Scientist: This site features an arginine in a loop near the end of the target, a bacterial Rieske (2Fe-2S) protein. Our binder is a nanobody, and both chains are numbered sequentially.

The target is: MPEREKHWMRDFPAPSDEDSYVTRREFTKFLGLTSLAFFIGTLAAAGRKLWKSFAERQAPPLAVAAADELPVGGFKLFNYPAPDDHCILLRLDETKFVAFDQHCTHLACPVVFDAAKRQLACPCHKGFFDAEDGRVLAGPAKRPLTRLAVSIRDRRVWAELSAEERA

The starting binder is: QVQLQESGGGLVQPGGSLRLSCAASGSSDDFNIFGWYRQTPGNQRELVATIMEGGSTRYADSLKGRFTISRENAENTVYLQMNSLKPEDTAIYYCKYVVFRENGLADEYWGQGTQVTVSS

The predicted pose of the binder on its target:
Amino acid sequence: MPEREKHWMRDFPAPSDEDSYVTRREFTKFLGLTSLAFFIGTLAAAGRKLWKSFAERQAPPLAVAAADELPVGGFKLFNYPAPDDHCILLRLDETKFVAFDQHCTHLACPVVFDAAKRQLACPCHKGFFDAEDGRVLAGPAKRPLTRLAVSIRDRRVWAELSAEERA
Amino acid sequence: QVQLQESGGGLVQPGGSLRLSCAASGSSDDFNIFGWYRQTPGNQRELVATIMEGGSTRYADSLKGRFTISRENAENTVYLQMNSLKPEDTAIYYCKYVVFRENGLADEYWGQGTQVTVSS
Repeated sequence: MPEREKHWMRDFPAPSDEDSYVTRREFTKFLGLTSLAFFIGTLAAAGRKLWKSFAERQAPPLAVAAADELPVGGFKLFNYPAPDDHCILLRLDETKFVAFDQHCTHLACPVVFDAAKRQLACPCHKGFFDAEDGRVLAGPAKRPLTRLAVSIRDRRVWAELSAEERA
Repeated sequence: QVQLQESGGGLVQPGGSLRLSCAASGSSDDFNIFGWYRQTPGNQRELVATIMEGGSTRYADSLKGRFTISRENAENTVYLQMNSLKPEDTAIYYCKYVVFRENGLADEYWGQGTQVTVSS
């Protein structure tokens, strides 16, 4: 008897074939919908990151200071390209202006300018960088400070991402 | 093309005064800085004073109070007033003119130099 052959199934209260089919079909639909939603959300997050990266590379130049604002040995803090991107502009001599990302390349501590030694010092782990080109002089950092391009036009000091950073 | 014309040098007795001038012709309407430098035989050129277009000045520490730099922007001319001259001020004085171009480069121009001699 077909129903007697399924007698042992009654001892395990499993759903009927129609209930099991509907439950599996709805479970598969939920798996498909949740997987699709996660996939779309991942693509949207990845796309937002890529677009932000591209937009930052296209950031227009920023006027940081008036050309005669800083004395030799002076500095000015600014944010570029975004409000949380902390940067520092230095005047090394009468004709030389340089700008860097202020974050130490070791653990992102803000560097401080020492005009007498012409160095940028990281206070966290005694890192030192050359003020002219940002190269590592001492300490745990493995790469130079990120340098911005600086120019003087319209009696203002302009900063922008270097050609290398835009690439 | 920028050209610099220096004048005002010469021979003077100790304690005397001289006024150097340097005019820049052929310049553009770009931000610029004038400077005076001097050189004695066997030594490197040393800064005497600089003046920015906006009037901010910087002097060598050793010359504090005796020399005054000024500029006339309308004629694009810089002056160096040298007072209480001493024999050690004997040198060739050079005008330097720096123009900041829109391409982000600074073009530097030097005068031919003018001799200042302080002796009895």

How do they meet?

Colleague: That arginine, the target's Arg155, forms salt bridges with the binder's Asp29 and Glu53. The binder's Phe31 lies against it and the target's Ala67, Asp68 and Ile152. In CDR2, Arg58 pairs with the target's Glu94, while in CDR3, Phe100 rests on the target's Thr95, Phe97 and Ile152. All structures and binding outcomes here are computed, not measured.

Scientist: If the first step mutates the binder's Thr57 to Ala, should we expect an improvement?

Colleague: No, expect a decline, with no reliable pose for the complex. This CDR2 threonine has no steady hold on the target, so contacts don't explain the result.

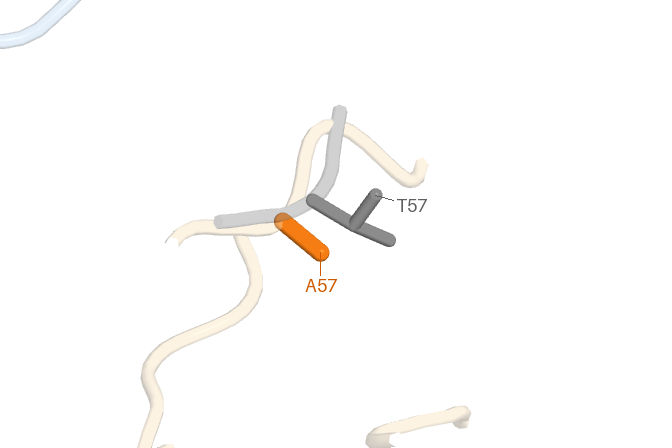
Thr57 to Ala has no target residue close enough to draw; close-ups show old side chains in gray, new ones in orange and target residues in blue. These views use one predicted model apiece and draw its polar contacts as dashes; the discussion ignores those that don't recur across predictions.

Scientist: Does Glu53 to Asp weaken or strengthen binding?

Colleague: It's predicted to weaken it. Glu53 pairs with the target's Arg155, and although aspartate keeps the charge with a shorter reach, the variant's placement becomes uncertain. We stay with the starting design.

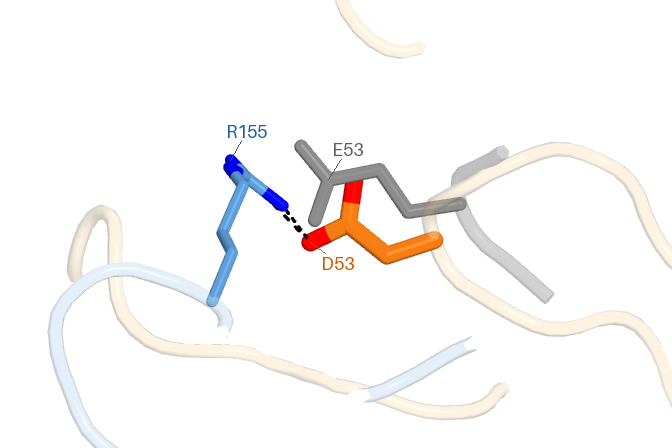
Glu53 to Asp is shown beside the target's Arg155.

Scientist: Suppose Phe31 to Tyr and Glu53 to Asp come together. What happens to binding?

Colleague: It would likely improve, making this the best design so far. In CDR1, Tyr31 keeps phenylalanine's packing and adds hydrogen bonds to the target's Asp68 and Arg91, while Asp53 bridges to Arg155. The binder's Ile33 gains contact with the target's Glu94, though Arg58 leaves the target's Val72. Since Asp53 alone fares worse, I infer that tyrosine's hydroxyl makes the difference by engaging the charged groups beside the ring.

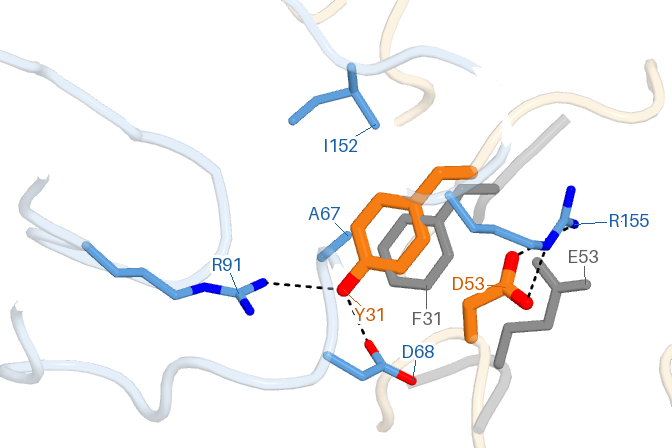
Phe31 to Tyr and Glu53 to Asp appear with the target's Ala67, Asp68, Arg91, Ile152 and Arg155.

Scientist: Building on that, what's the outcome of Tyr31 to Asn with Glu102 to Gly?

Colleague: A large predicted reduction, without a dependable pose. Asparagine can hydrogen-bond but lacks the ring that covers the target's Ala67 and Ile152. Glycine removes the CDR3 side chain lying against the target's Arg153. Either loss could matter.

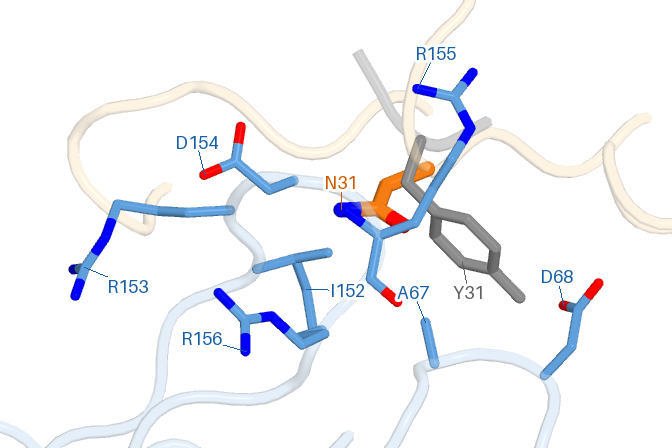
Tyr31 to Asn, laid onto the earlier pose, is shown near the target's Ala67, Asp68, Ile152 and Arg155.

Scientist: Could you assess whether Asp29 to Gln, Phe100 to Val and Glu102 to Asn make a better or worse binder?

Colleague: A worse one, by prediction, and its position is unresolved. Glutamine lacks the charge that pairs with the target's Arg155, valine offers less surface to Thr95, Phe97 and Ile152, and asparagine shortens the side chain beside Arg153. Their effects can't be separated.

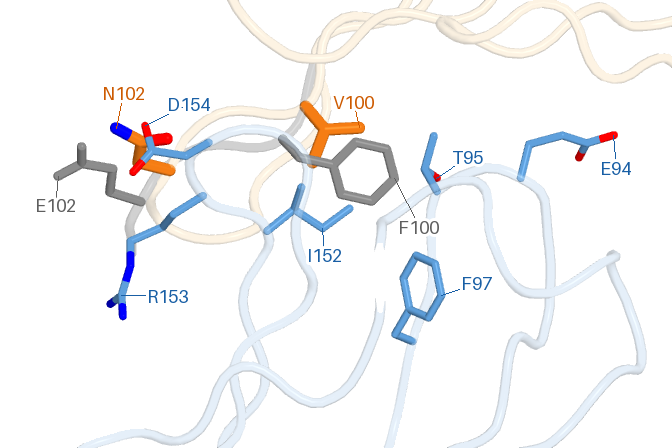
Phe100 to Val and Glu102 to Asn appear near the target's Thr95, Phe97, Ile152 and Arg153.

Scientist: With Tyr31 to Gly and Arg58 to Ile, should we expect an improvement?

Colleague: No, expect a steep decline and no settled pose. Glycine gives up tyrosine's packing and hydrogen bonding, and isoleucine cannot form a salt bridge with the target's Glu94. That probably loosens CDR1 and CDR2 together.

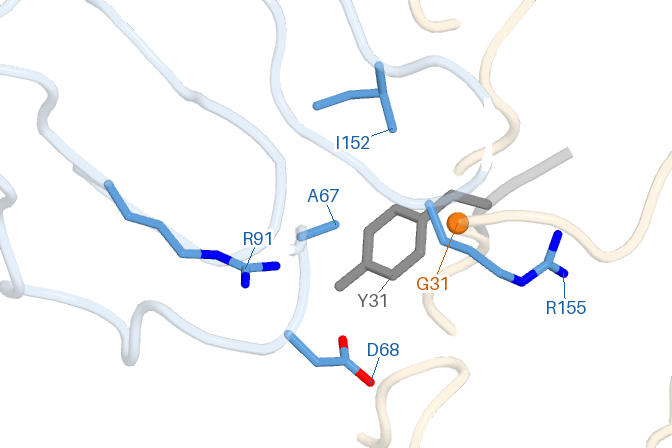
Tyr31 to Gly, laid onto the earlier pose, faces the target's Ala67, Asp68, Arg91, Ile152 and Arg155.

Scientist: Do the binder's Arg58 to Asn and Lys96 to Gln weaken or strengthen binding?

Colleague: They weaken it sharply in the prediction, leaving the arrangement unclear. The lysine only grazes the target's Thr95, so I suspect the lost bridge from Arg58 to the target's Glu94. Both mutations remove positive charge, however, and neither is tested alone.

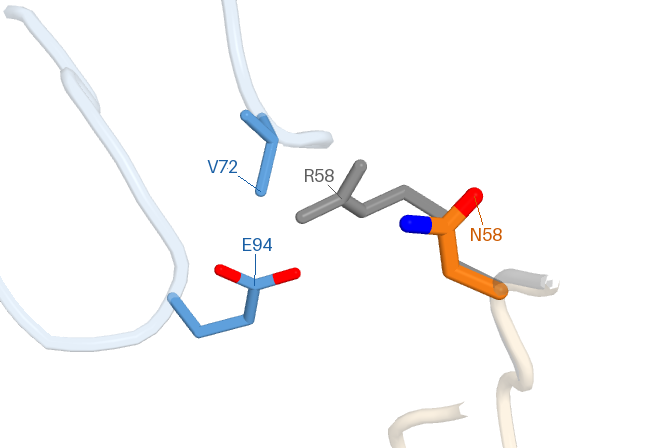
Arg58 to Asn, laid onto the earlier pose, is shown with the target's Val72 and Glu94.

Scientist: Suppose we introduce Tyr31 to Pro and Val98 to Tyr. What happens?

Colleague: Binding would probably weaken greatly, and no trustworthy pose emerges. Proline constrains the backbone and cannot replace tyrosine's hydrogen bonds. Val98, in CDR3, sits against the target's Thr95, where a large ring may be too bulky.

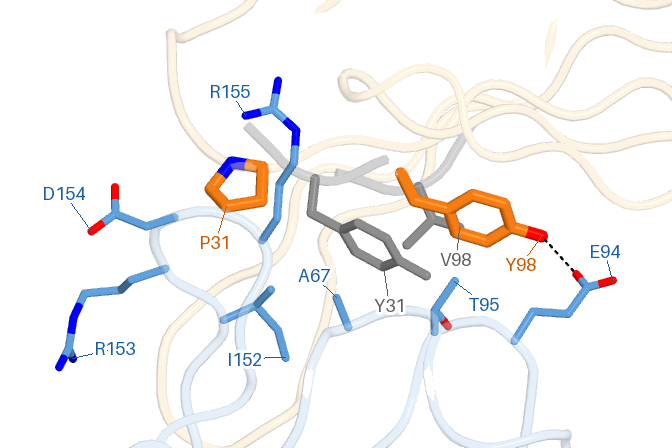
Tyr31 to Pro and Val98 to Tyr appear near the target's Ala67, Glu94, Thr95, Ile152 and Arg155.

Scientist: What's the outcome of Arg101 to Tyr?

Colleague: A large reduction is predicted, with the docking in doubt. Arg101 merely brushes the target's Ile152, which doesn't account for so much. It may help shape CDR3.

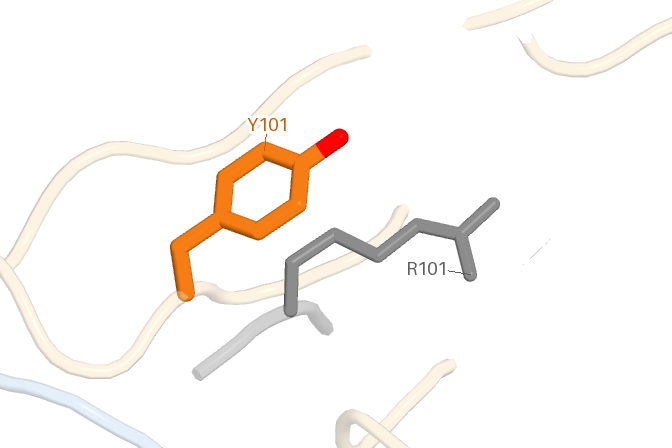
Arg101 to Tyr is shown with no target residue close enough to draw.

Scientist: Does Ile33 to Leu make a better or worse binder?

Colleague: A much worse one, as modelled, with no convincing pose. Ile33 leans on the target's Glu94. Leucine is the same size but branches farther from the backbone, so shape may matter here, either for that contact or for supporting CDR1.

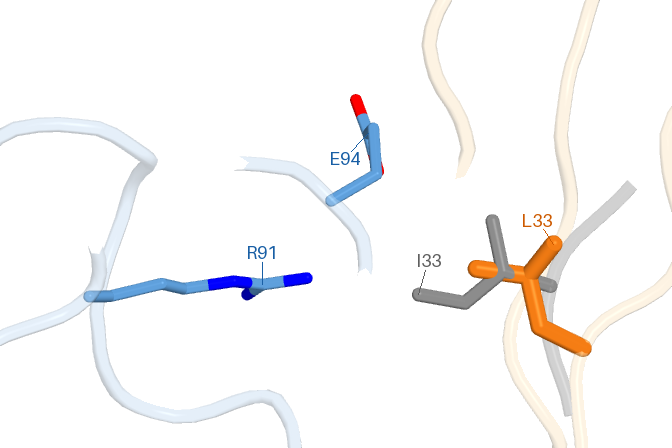
Ile33 to Leu is shown beside the target's Arg91 and Glu94.

Scientist: If we introduce Asn103 to Asp and Gly104 to Ala, should we expect an improvement?

Colleague: Yes, improvement is expected, and both carry forward. Gly104 only skims the target's Val150 and Ser151, whereas alanine's methyl group settles against that strand. Position 103 stays peripheral, brushing Val150 now as well as Ser151. The binder's Ala106 also meets the target's Thr95, and Asp53 nestles against Arg155. A snugger CDR3 is a plausible reason, though neither mutation can take sole credit.

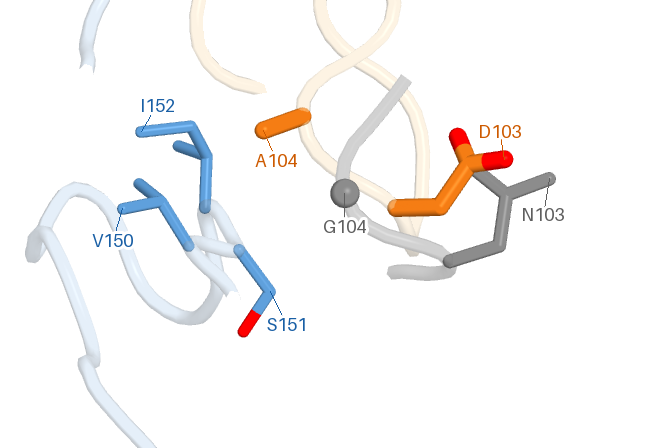
Gly104 to Ala and Asn103 to Asp appear with the target's Val150, Ser151 and Ile152.

Scientist: On that new background, does Asn32 to Glu weaken or strengthen binding?

Colleague: It's predicted to weaken it severely, and the pose becomes unreliable. Asn32 makes only glancing contact with the target's Arg155. An acid might seem suitable there, but the binder's Asp29 and Asp53 already pair with that arginine, so another may crowd like charges.

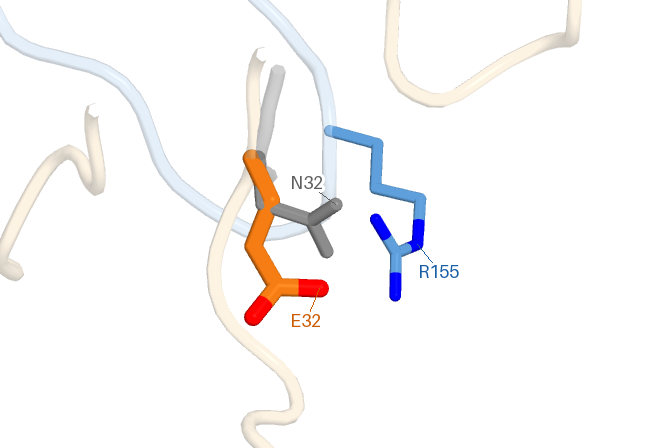
Asn32 to Glu is shown beside the target's Arg155.

Scientist: Suppose we combine Asp29 to Leu, Gly55 to Ser and Asp103 to Ser. What happens?

Colleague: Binding would likely fall a long way, with no clear placement. Leucine forfeits the salt bridge to the target's Arg155. Gly55 lightly touches the target's Asp68, and Asp103 its Val150 and Ser151. The bridge is the obvious loss, but replacing glycine could also strain CDR2.

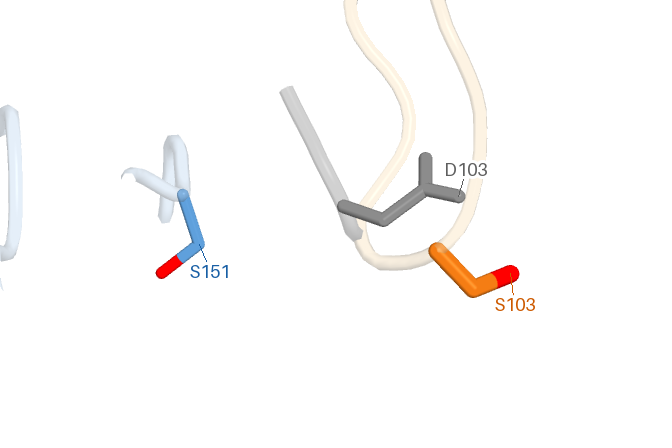
Asp103 to Ser, laid onto the earlier pose, is shown near the target's Ser151.

Scientist: What's the outcome of Asp53 to Ala with Val98 to Gln?

Colleague: A large computed reduction, and an uncertain pose. Alanine removes the acid that rests against and pairs with the target's Arg155. Glutamine puts a longer, polar side chain where compact valine meets the target's Thr95. Both could contribute.

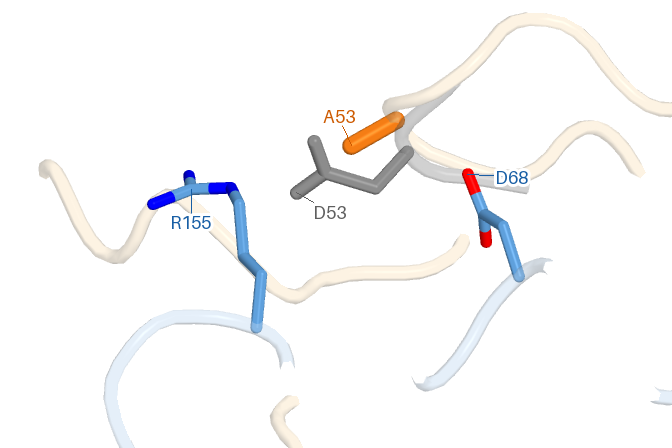
Asp53 to Ala, laid onto the earlier pose, is shown with the target's Asp68 and Arg155.

Scientist: Would Tyr31 to Trp with Asp103 to Asn make a better or worse binder?

Colleague: A far worse one, the prediction says, without a credible pose. Asn103 simply restores an earlier residue at the edge of the site, so I suspect tryptophan. It is bulkier than tyrosine and has no hydroxyl for the target's Asp68 and Arg91.

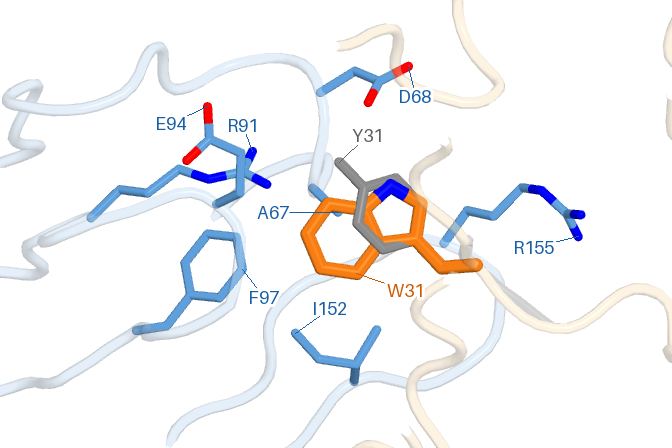
Tyr31 to Trp, laid onto the earlier pose, is shown near the target's Ala67, Asp68, Arg91, Ile152 and Arg155.

Scientist: With Asp29 to Leu, Tyr31 to Asn and Asp103 to Glu, should we expect an improvement?

Colleague: No, expect a major decline, with the binder's position unsettled. CDR1 loses its charge pairing with the target's Arg155 and its ring against Ala67 and Ile152. That seems more important than lengthening the acid near the target's Ser151.

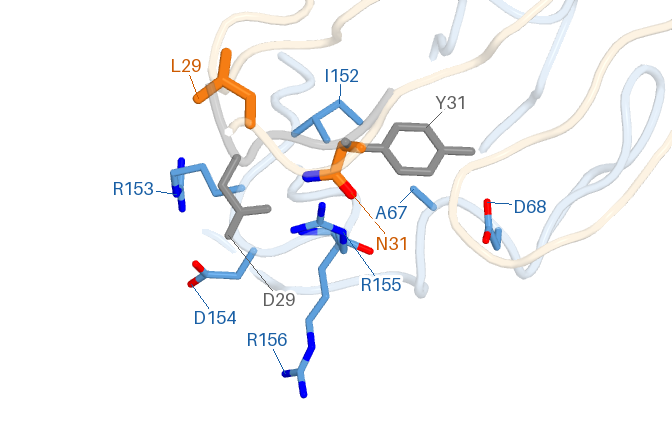
Tyr31 to Asn and Asp29 to Leu, laid onto the earlier pose, appear near the target's Ala67, Asp68, Ile152 and Arg155.

Scientist: Do Met52 to Ser, Ser56 to Ala and Val98 to Ile weaken or strengthen binding?

Colleague: They're predicted to strengthen it, and all are kept. Met52 lies against the target's Asp68 and Arg91, whereas serine hydrogen-bonds to Asp68, a natural match for a carboxylate. Ala56 rests on Asp68 too, where Ser56 has no steady contact. Ile98 preserves valine's contact with the target's Thr95.

Elsewhere, the binder's Arg58 regains the target's Val72, Glu108 reaches Thr95, and Asp29 adds a backbone hydrogen bond to Arg155. Against that, Gly54 loses its backbone bond to Asp68, Asp53 loses its packing on Arg155, and Ala104 slips off Val150. The gain belongs to the combination.

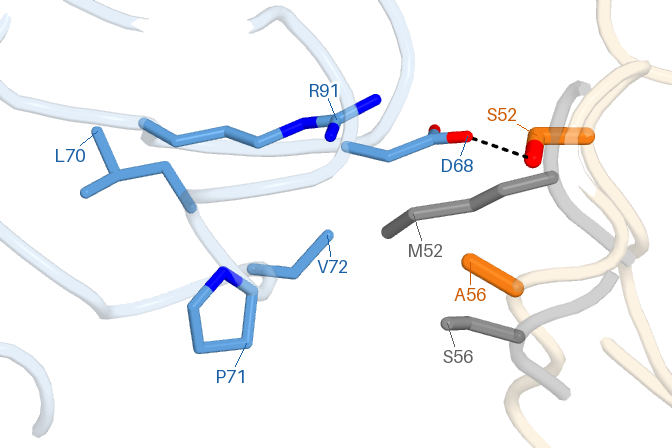
Met52 to Ser and Ser56 to Ala appear near the target's Asp68, Val72 and Arg91.

Scientist: Suppose we then introduce Asp30 to Leu. What happens?

Colleague: Binding would likely improve, so it's kept. Asp30 hardly reaches the target's Arg155, while Leu30 makes a backbone hydrogen bond to it. In CDR3, Glu102 gains a backbone-to-backbone bond with the target's Ile152 and lies against Arg153, and Ala104 returns to Val150. Meanwhile Asp29 loses its salt bridge, Tyr31 leaves Arg155, and Ile33 leaves the target's Glu94. Leucine's side chain gains no packing on the target, so I infer that it helps the loops resettle, perhaps by easing CDR1's crowded negative charge.

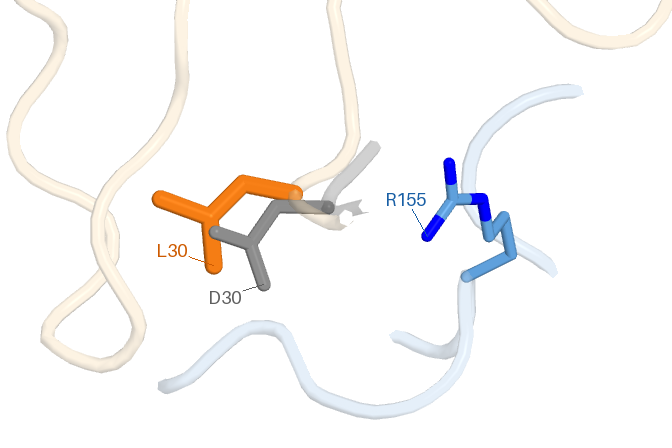
Asp30 to Leu is shown beside the target's Arg155.

Scientist: Which design is best overall?

Colleague: That one, with a confidently modelled interface and far better predicted binding than the start. It carries Leu30, Tyr31, Ser52, Asp53, Ala56, Ile98, Asp103 and Ala104.

Its sequence is: QVQLQESGGGLVQPGGSLRLSCAASGSSDLYNIFGWYRQTPGNQRELVATISDGGATRYADSLKGRFTISRENAENTVYLQMNSLKPEDTAIYYCKYIVFREDALADEYWGQGTQVTVSS

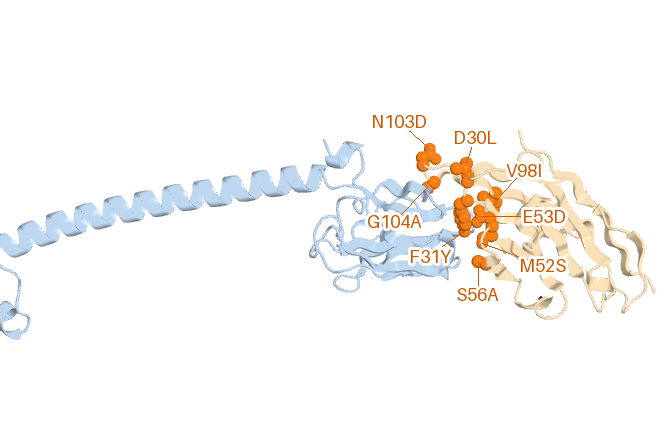
The final complex shows the target in pale blue and the binder in pale orange, with side chains that differ from the start as orange spheres.

Scientist: So what does this target want from a binder?

Colleague: The predictions favor tyrosine at binder position 31, covering the target's Ala67 and Ile152 and hydrogen-bonding to Asp68. Small residues at 52 and 56 also suit Asp68, with a hydroxyl at 52. The target's Arg155 takes an acid at 53, although that acid sits close to Asp68's like charge, plus backbone hydrogen bonds from 29 and 30. Its Glu94 pairs with arginine at 58.

In CDR3, they favor a branched hydrophobic residue at 98 against the target's Thr95, phenylalanine at 100 against Phe97 and Ile152, a backbone bond from 102 to Ile152, and alanine at 104 along that strand.

They disfavor an extra acid at 32 and, though only in combinations, smaller or bulkier replacements for Tyr31 and loss of charge at 53 or 58. Be cautious with the binder's Ile33, Thr57 and Arg101 too: they make little or no contact, yet single mutations at each lower predicted binding.